# Side-chain changes in a minibinder for a B30.2/SPRY domain

The target was a B30.2/SPRY domain-containing protein from Streblomastix strix.

Target sequence: MSQLVPANSSVLKDVLIEGNIFTHTKENQNFAPIVFDPAISSGIYKVEIHPIEALLGIGIGYESNCFEQNEEACARGFDRIVYYDNSGLMRHIGPYVAGNARFDSLKRVAMEVNMDVNPRTLTFFVNDVEQKNYVTWLPPSIKFYAYFYNKGAQFKVFNFEKLAEPTAKHGVSTKKYKFGEDWKN

Starting binder: MVREAYEEFKESGDEEAAKEFVELYAEAIESGEEEVSDDELETTFESLLINDRIFNRPEYRRYLRR

Backbone model:
Amino acid sequence: MSQLVPANSSVLKDVLIEGNIFTHTKENQNFAPIVFDPAISSGIYKVEIHPIEALLGIGIGYESNCFEQNEEACARGFDRIVYYDNSGLMRHIGPYVAGNARFDSLKRVAMEVNMDVNPRTLTFFVNDVEQKNYVTWLPPSIKFYAYFYNKGAQFKVFNFEKLAEPTAKHGVSTKKYKFGEDWKN
Amino acid sequence: MVREAYEEFKESGDEEAAKEFVELYAEAIESGEEEVSDDELETTFESLLINDRIFNRPEYRRYLRR
């Protein structure tokens, strides 16, 4: 059974970890992107997060993705990550993409990666509702990350599991965006 | 003006539209306009200021006072 653990980095100097609850302990205006091990290169995995207070964003990046204290999630370039923030914006190379739900402490959020399909996919959920915009052609190995910025911000990783089959539907109302490509319409 | 710029930014997602929205929202704050009480606009404004390097300038930090 897989378990997500925060990757060791100087970011953790600004984070209190109590089991699966992560609290930003530094003063305001301090970036704290937490990358999670293990890297995922096969299988179908879904992580569920409760943004208890002021969770700024979630996403994935390359297996080599790492940060130092007070670095933005995009510090190494947006081209190395998929970014989905609490305002409902998604980004990779190029413009912001709207259409996914905003999230706050009243919402649960989830990320589902399917590394067993070609092309590999990342799908977001808010309160178990599959979001409009999803990402295809993920790198062969990725890591999840979560990101906050202000003192007292807090999130809980309340589930991380390997699935026997995907829960993402990718129906006619959804739109796919290719990792590695400029998302310009 | 602010709402229109916001909707144009949501449609295009490009940095010029983001800049126009951010500048108009900041101007609305300075003049005390009611549009700045809209949570959706405020959340987007703050997200852009935090996460887009185009706005990594001292004059914008005052809007993030927390």

All structures here were predicted, and the effect of each change was judged from the modelled interface rather than measured.

## F9->V and T43->H

The first mutant combined F9->V in the binder's first helix with T43->H in its third, and was predicted to bind far more weakly than the starting design. F9 had rested against the target's L89 and Y96, and T43 against its N86 and S87. The mutant could not be placed reliably on the target. Valine may have been too short or histidine too bulky, but their effects could not be separated. The starting design remained the reference.

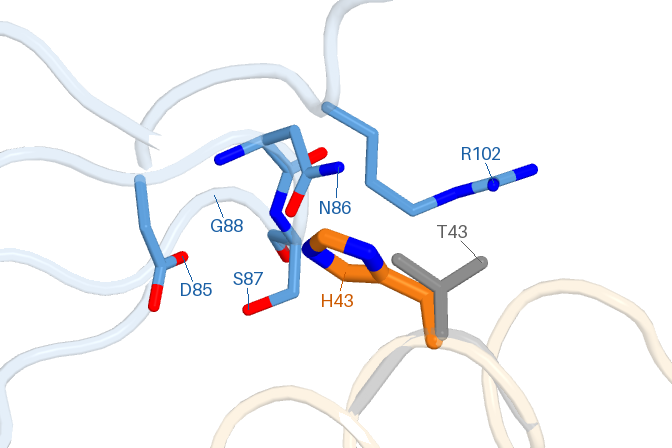
T43->H overlaid on the reference pose near target D85, N86, S87 and R102, with the old side chain in gray, the new one in orange and target residues in blue. In every panel, a dashed line is a polar contact in that particular model; the text counts only contacts that most of the models share.

## S47->N

With S47->N, in the third helix, predicted affinity rose. The serine had hydrogen-bonded to the target's D85, and asparagine kept that bond while also reaching N86. A longer neutral side chain, able to donate and accept hydrogen bonds, seemed to suit this polar patch. The gain came even though binder E15 lost its salt bridge to target R91 and binder N51 its packing against target Y147. This mutant became the reference.

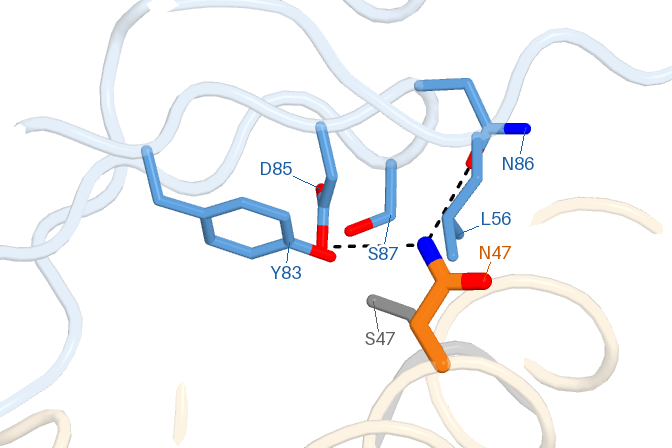
S47->N with target L56, Y83, D85, N86 and S87.

## D39->Q

D39->Q left the modelled interaction essentially unchanged. The aspartate, in the third helix, only grazed the target's R102, and glutamine grazed R102 and D104. Binder R66 also gained a backbone hydrogen bond to target Q29. Position 39 was probably too peripheral for its charge to matter much, and the change was not kept.

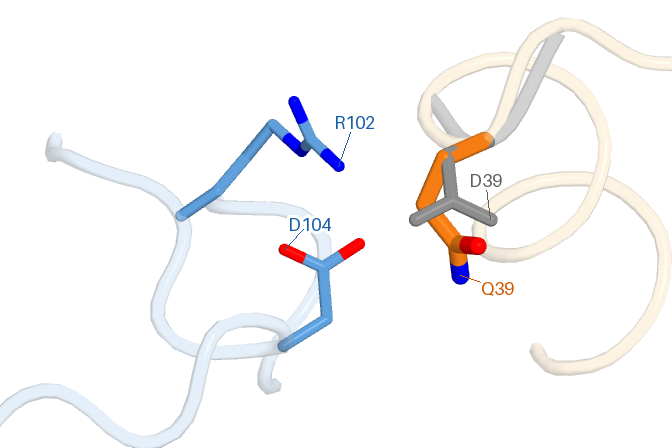
D39->Q beside target R102 and D104.

## G13->L

The modelled interaction became much weaker with G13->L. G13 lay in the loop after the first helix, where its backbone hydrogen-bonded to the backbone of the target's Y96. No dependable complex was predicted with leucine. Glycine allows close approaches and backbone angles that other residues disfavor, and this loop may have needed either. The reference kept its glycine.

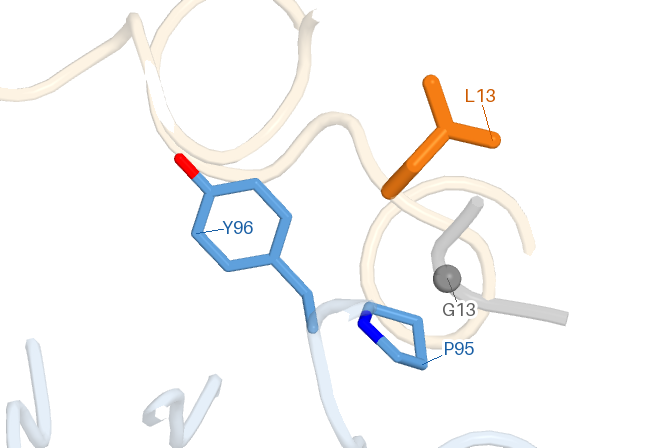
G13->L superimposed on the reference pose by target P95 and Y96.

## N47->D

Predicted affinity fell sharply with N47->D, and the binder's placement became uncertain. The asparagine had hydrogen-bonded to the target's D85 and N86. Aspartate has nearly the same shape but lacks the amide donor, and it would have set a negative charge beside that of D85, a likely reason for the loss. The change was dropped.

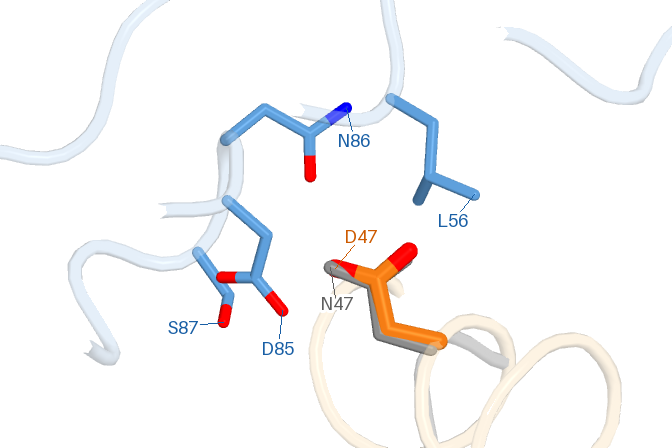
N47->D overlaid on the reference pose among target L56, D85, N86 and S87.

## N47->K

The opposite charge, N47->K, was also predicted to bind far more weakly and was discarded. Lysine might in principle have paired with the target's D85, but no reliable arrangement replaced the asparagine's bonds to D85 and N86. Taken with serine and aspartate, this suggested that the site preferred a compact, uncharged polar group.

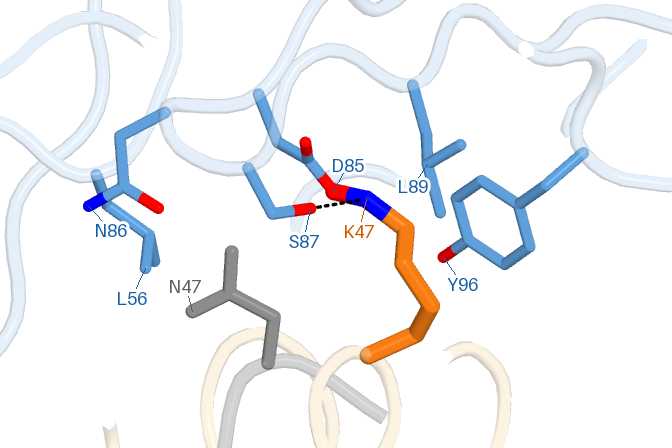
N47->K with target D85, N86, S87 and their neighbors.

## K10->F and N47->D

Pairing K10->F with N47->D made the modelled interaction much weaker, with no trustworthy binding geometry. In the reference, K10 in the first helix lay against the target's A98, while N47 bonded to its D85 and N86. Since N47->D alone had caused a large loss, this mutant said little about phenylalanine at position 10. Neither change was kept.

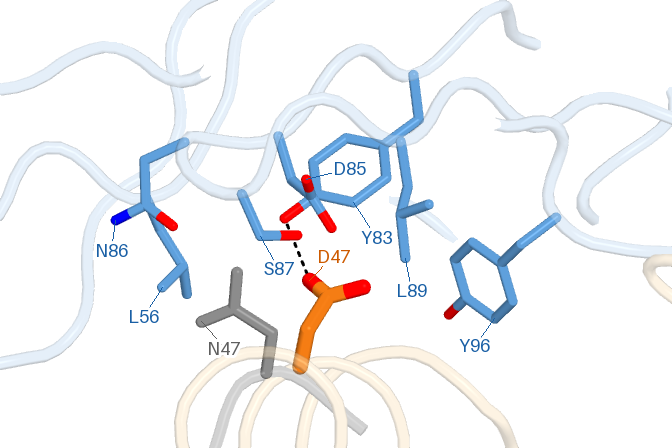
N47->D in the double mutant, with target Y83, D85, N86 and S87 among the residues drawn.

## F9->M

F9->M brought a large fall in predicted affinity. The phenylalanine had packed against the target's L89 and Y96, whereas the methionine mutant had no well-defined position on the target. Methionine is hydrophobic but flexible, so the patch probably needed the flat, rigid shape of the ring as well as its nonpolar character. F9 stayed.

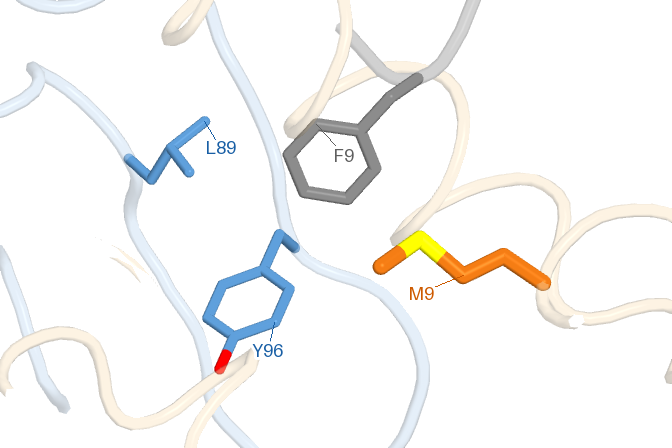
F9->M laid onto the reference pose at target L89 and Y96.

## F9->W

The F9->W mutant was likewise predicted to bind much more weakly. Tryptophan still packed against the target's L89 and Y96, and binder N47 gained a hydrogen bond to target S87, but the backbone bond between binder G13 and target Y96 disappeared. The larger ring may have pushed the neighboring loop out of register. Aromatic character alone did not appear sufficient, and the reference was unchanged.

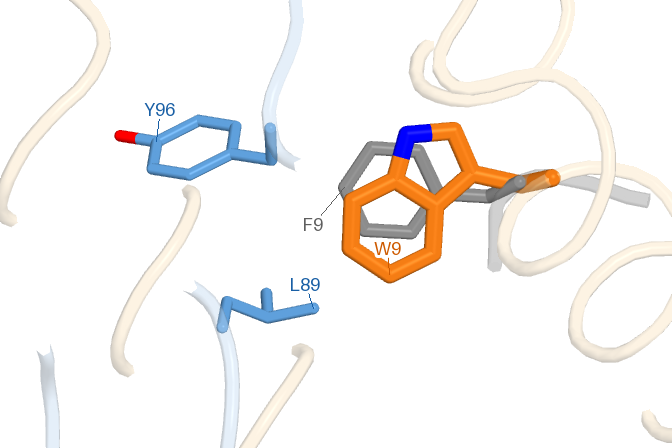
F9->W against target L89 and Y96.

## K10->A

With K10->A, the modelled interaction weakened greatly. Lysine had packed against the target's A98, which alanine scarcely reached, and a new hydrogen bond from binder N47 to target S87 did not compensate. Because A98 offers only a methyl side chain, lysine's useful feature was plausibly its hydrocarbon stem. The change was not carried forward.

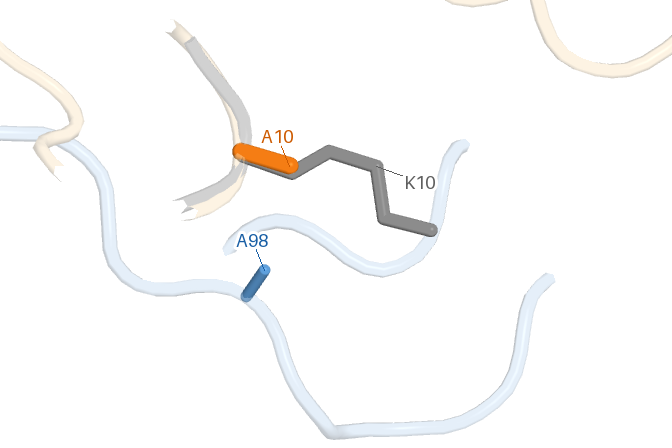
K10->A next to target A98.

## L64->M

Predicted affinity dropped steeply with L64->M, near the binder's C terminus. Leucine had leaned on the target's Y149, and with methionine the complex was no longer predicted with confidence. The branched side chain may have fitted the tyrosine better, although this contact hardly explained so large an effect from so conservative a change. L64 was retained.

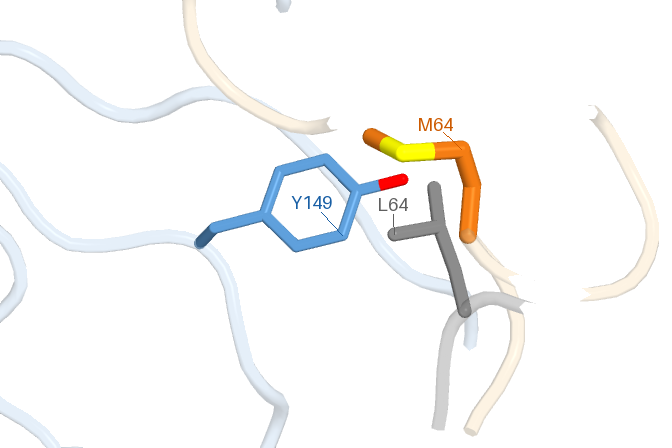
L64->M overlaid on the reference pose beside target Y149.

## T44->V and D52->N

The mutant carrying T44->V and D52->N was predicted to bind far more weakly and lacked a reliable docking position. T44, in the third helix, had only brushed the target's S87 and L89, while D52, in the following loop, formed a salt bridge with its R91. Both changes roughly preserved shape, one removing a hydroxyl and the other a charge. The salt bridge was the more obvious suspect, but neither change was tested alone. Both were dropped.

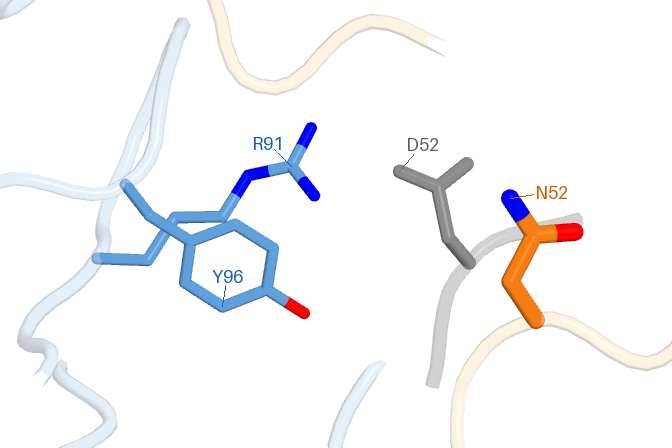
D52->N with target R91 and Y96.

## G13->E

G13->E made the modelled interaction much weaker and was set aside. The target's R91 was near enough to be a conceivable partner for glutamate, yet no convincing complex emerged to replace the one with glycine's backbone bond to target Y96. Similar results with a charged and a hydrophobic residue pointed to limited space or backbone geometry.

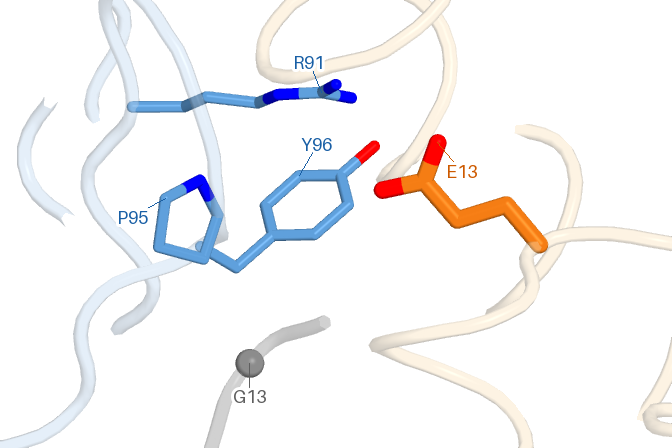
G13->E superimposed on the reference pose near target R91, P95 and Y96.

## E11->Y and G13->A

Together, E11->Y and G13->A lowered predicted affinity greatly and left the binder's position unresolved. E11, in the first helix, had made a backbone hydrogen bond with the target's terminal N185, and G13 with its Y96. Even a methyl group at position 13 may have been too much, in keeping with the other replacements there, but the tyrosine could also have contributed. The reference stayed as it was.

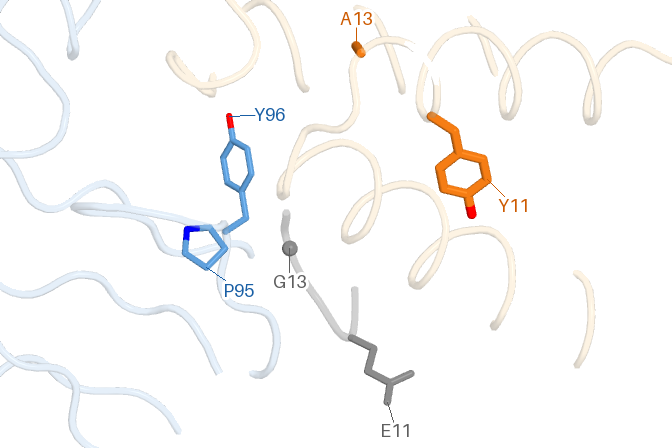
G13->A and E11->Y laid onto the reference pose, with target P95 and Y96.

## K10->L and R53->P

Combining K10->L with R53->P strengthened the modelled interaction. Leucine packed against the target's A98 as lysine had, consistent with a need for nonpolar reach there. In the loop after the third helix, R53 had been only in light contact with the target's E72 and A75, whereas proline settled against its C74 and may also have stiffened the loop.

Binder T43 lost its packing on target N86, and binder N47 its hydrogen bond to target D85. The net gain could not be assigned to either change alone, and both entered the new reference.

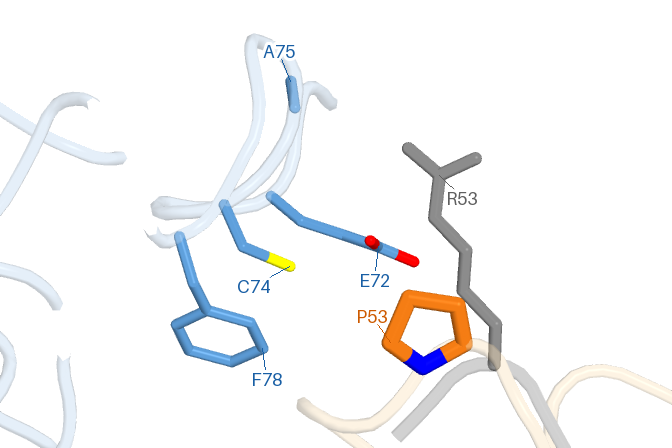
R53->P with target E72, C74, A75 and F78.

## N51->L

The N51->L mutant was predicted to bind more tightly. Asparagine, at the end of the third helix, had hydrogen-bonded to the target's Y83 and Y147 and packed against Y83. Leucine gave up those bonds and packed against the target's L56, Y83 and D85. Burying an amide costs its interactions with water, so a nonpolar group of similar size probably suited this largely hydrophobic site better.

Nearby, binder N47 regained its bond to target D85, binder T43 bonded to target D104, and binder P53 reached target F78. These adjustments may have shared in the gain, and the mutant became the reference.

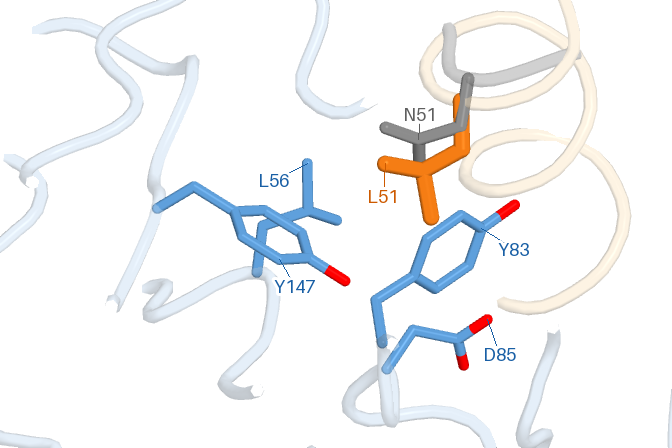
N51->L among target L56, Y83, D85 and Y147.

## S12->A

Predicted affinity fell a long way with S12->A, and no reliable complex was obtained. The serine, at the end of the first helix, had made only glancing contact with the target's P95 and Y96, which did not account for the loss. Its hydroxyl might have helped shape the turn into G13, though that was conjecture. The serine was kept.

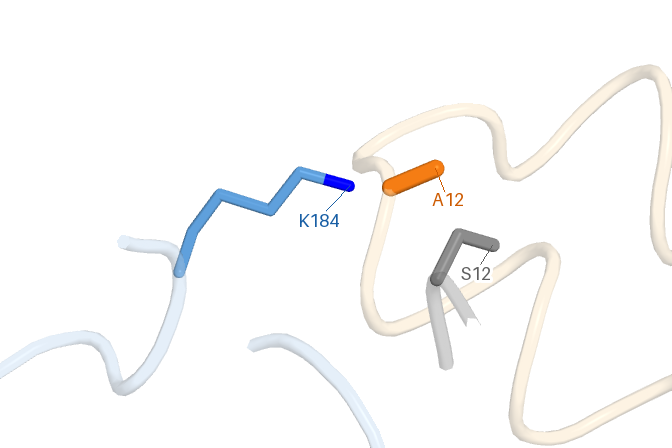
S12->A overlaid on the reference pose, with target K184.

## F9->D

F9->D weakened the modelled interaction severely and was not adopted. It replaced the ring that had covered the target's L89 and Y96 with a short, charged group, and the binder could no longer be placed with confidence. Lost packing and the cost of burying a carboxylate were both likely causes.

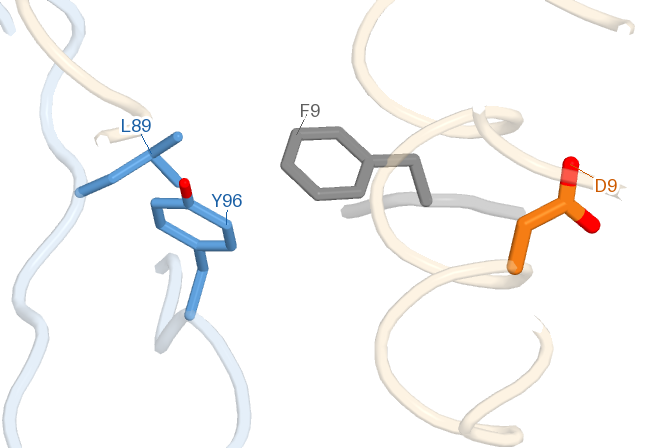
F9->D superimposed on the reference pose at target L89 and Y96.

## The resulting design

The best design carried K10->L, S47->N, N51->L and R53->P. It was predicted to bind far more tightly than the starting design, with a confidently modelled interface.

Final binder: MVREAYEEFLESGDEEAAKEFVELYAEAIESGEEEVSDDELETTFENLLILDPIFNRPEYRRYLRR

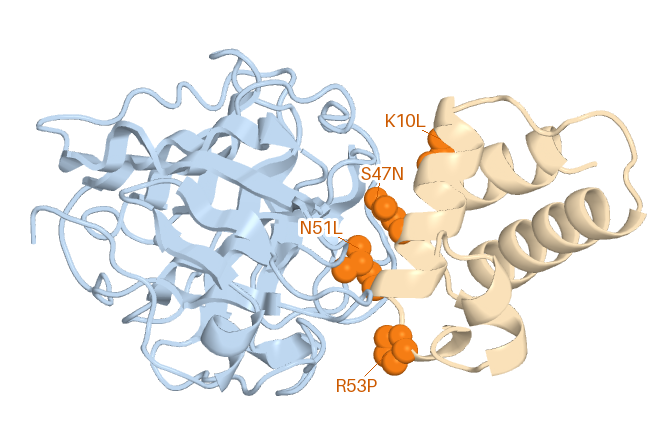
The whole final complex, with the target in pale blue, the binder in pale orange and the changed side chains as orange spheres.

## What the predictions favored at this target

Around the target's L89, Y96 and A98, the predictions favored a close fit. Binder position 9 did best as phenylalanine, position 10 with a side chain long enough to reach A98, and position 13 as glycine, bonded to the Y96 backbone. Binder L48 and D52 also met Y96, and D52 paired with target R91.

At the target's D85 and N86, they favored a neutral amide at binder position 47, and at its L56 and Y83, leucine at position 51. Binder P53 lay against target C74 and F78, though its benefit was seen only together with L10. Binder I50 and L64 covered target Y149, while binder E40, T43 and T44 made polar contacts around target R102 and D104. Binder position 39 accepted either aspartate or glutamine.

The predictions argued against either charge at binder position 47, a side chain at 13, alanine at 10, and a larger, more flexible or charged residue at 9. They also favored leaving S12 and L64 alone, since even mild changes there caused large losses in predicted affinity.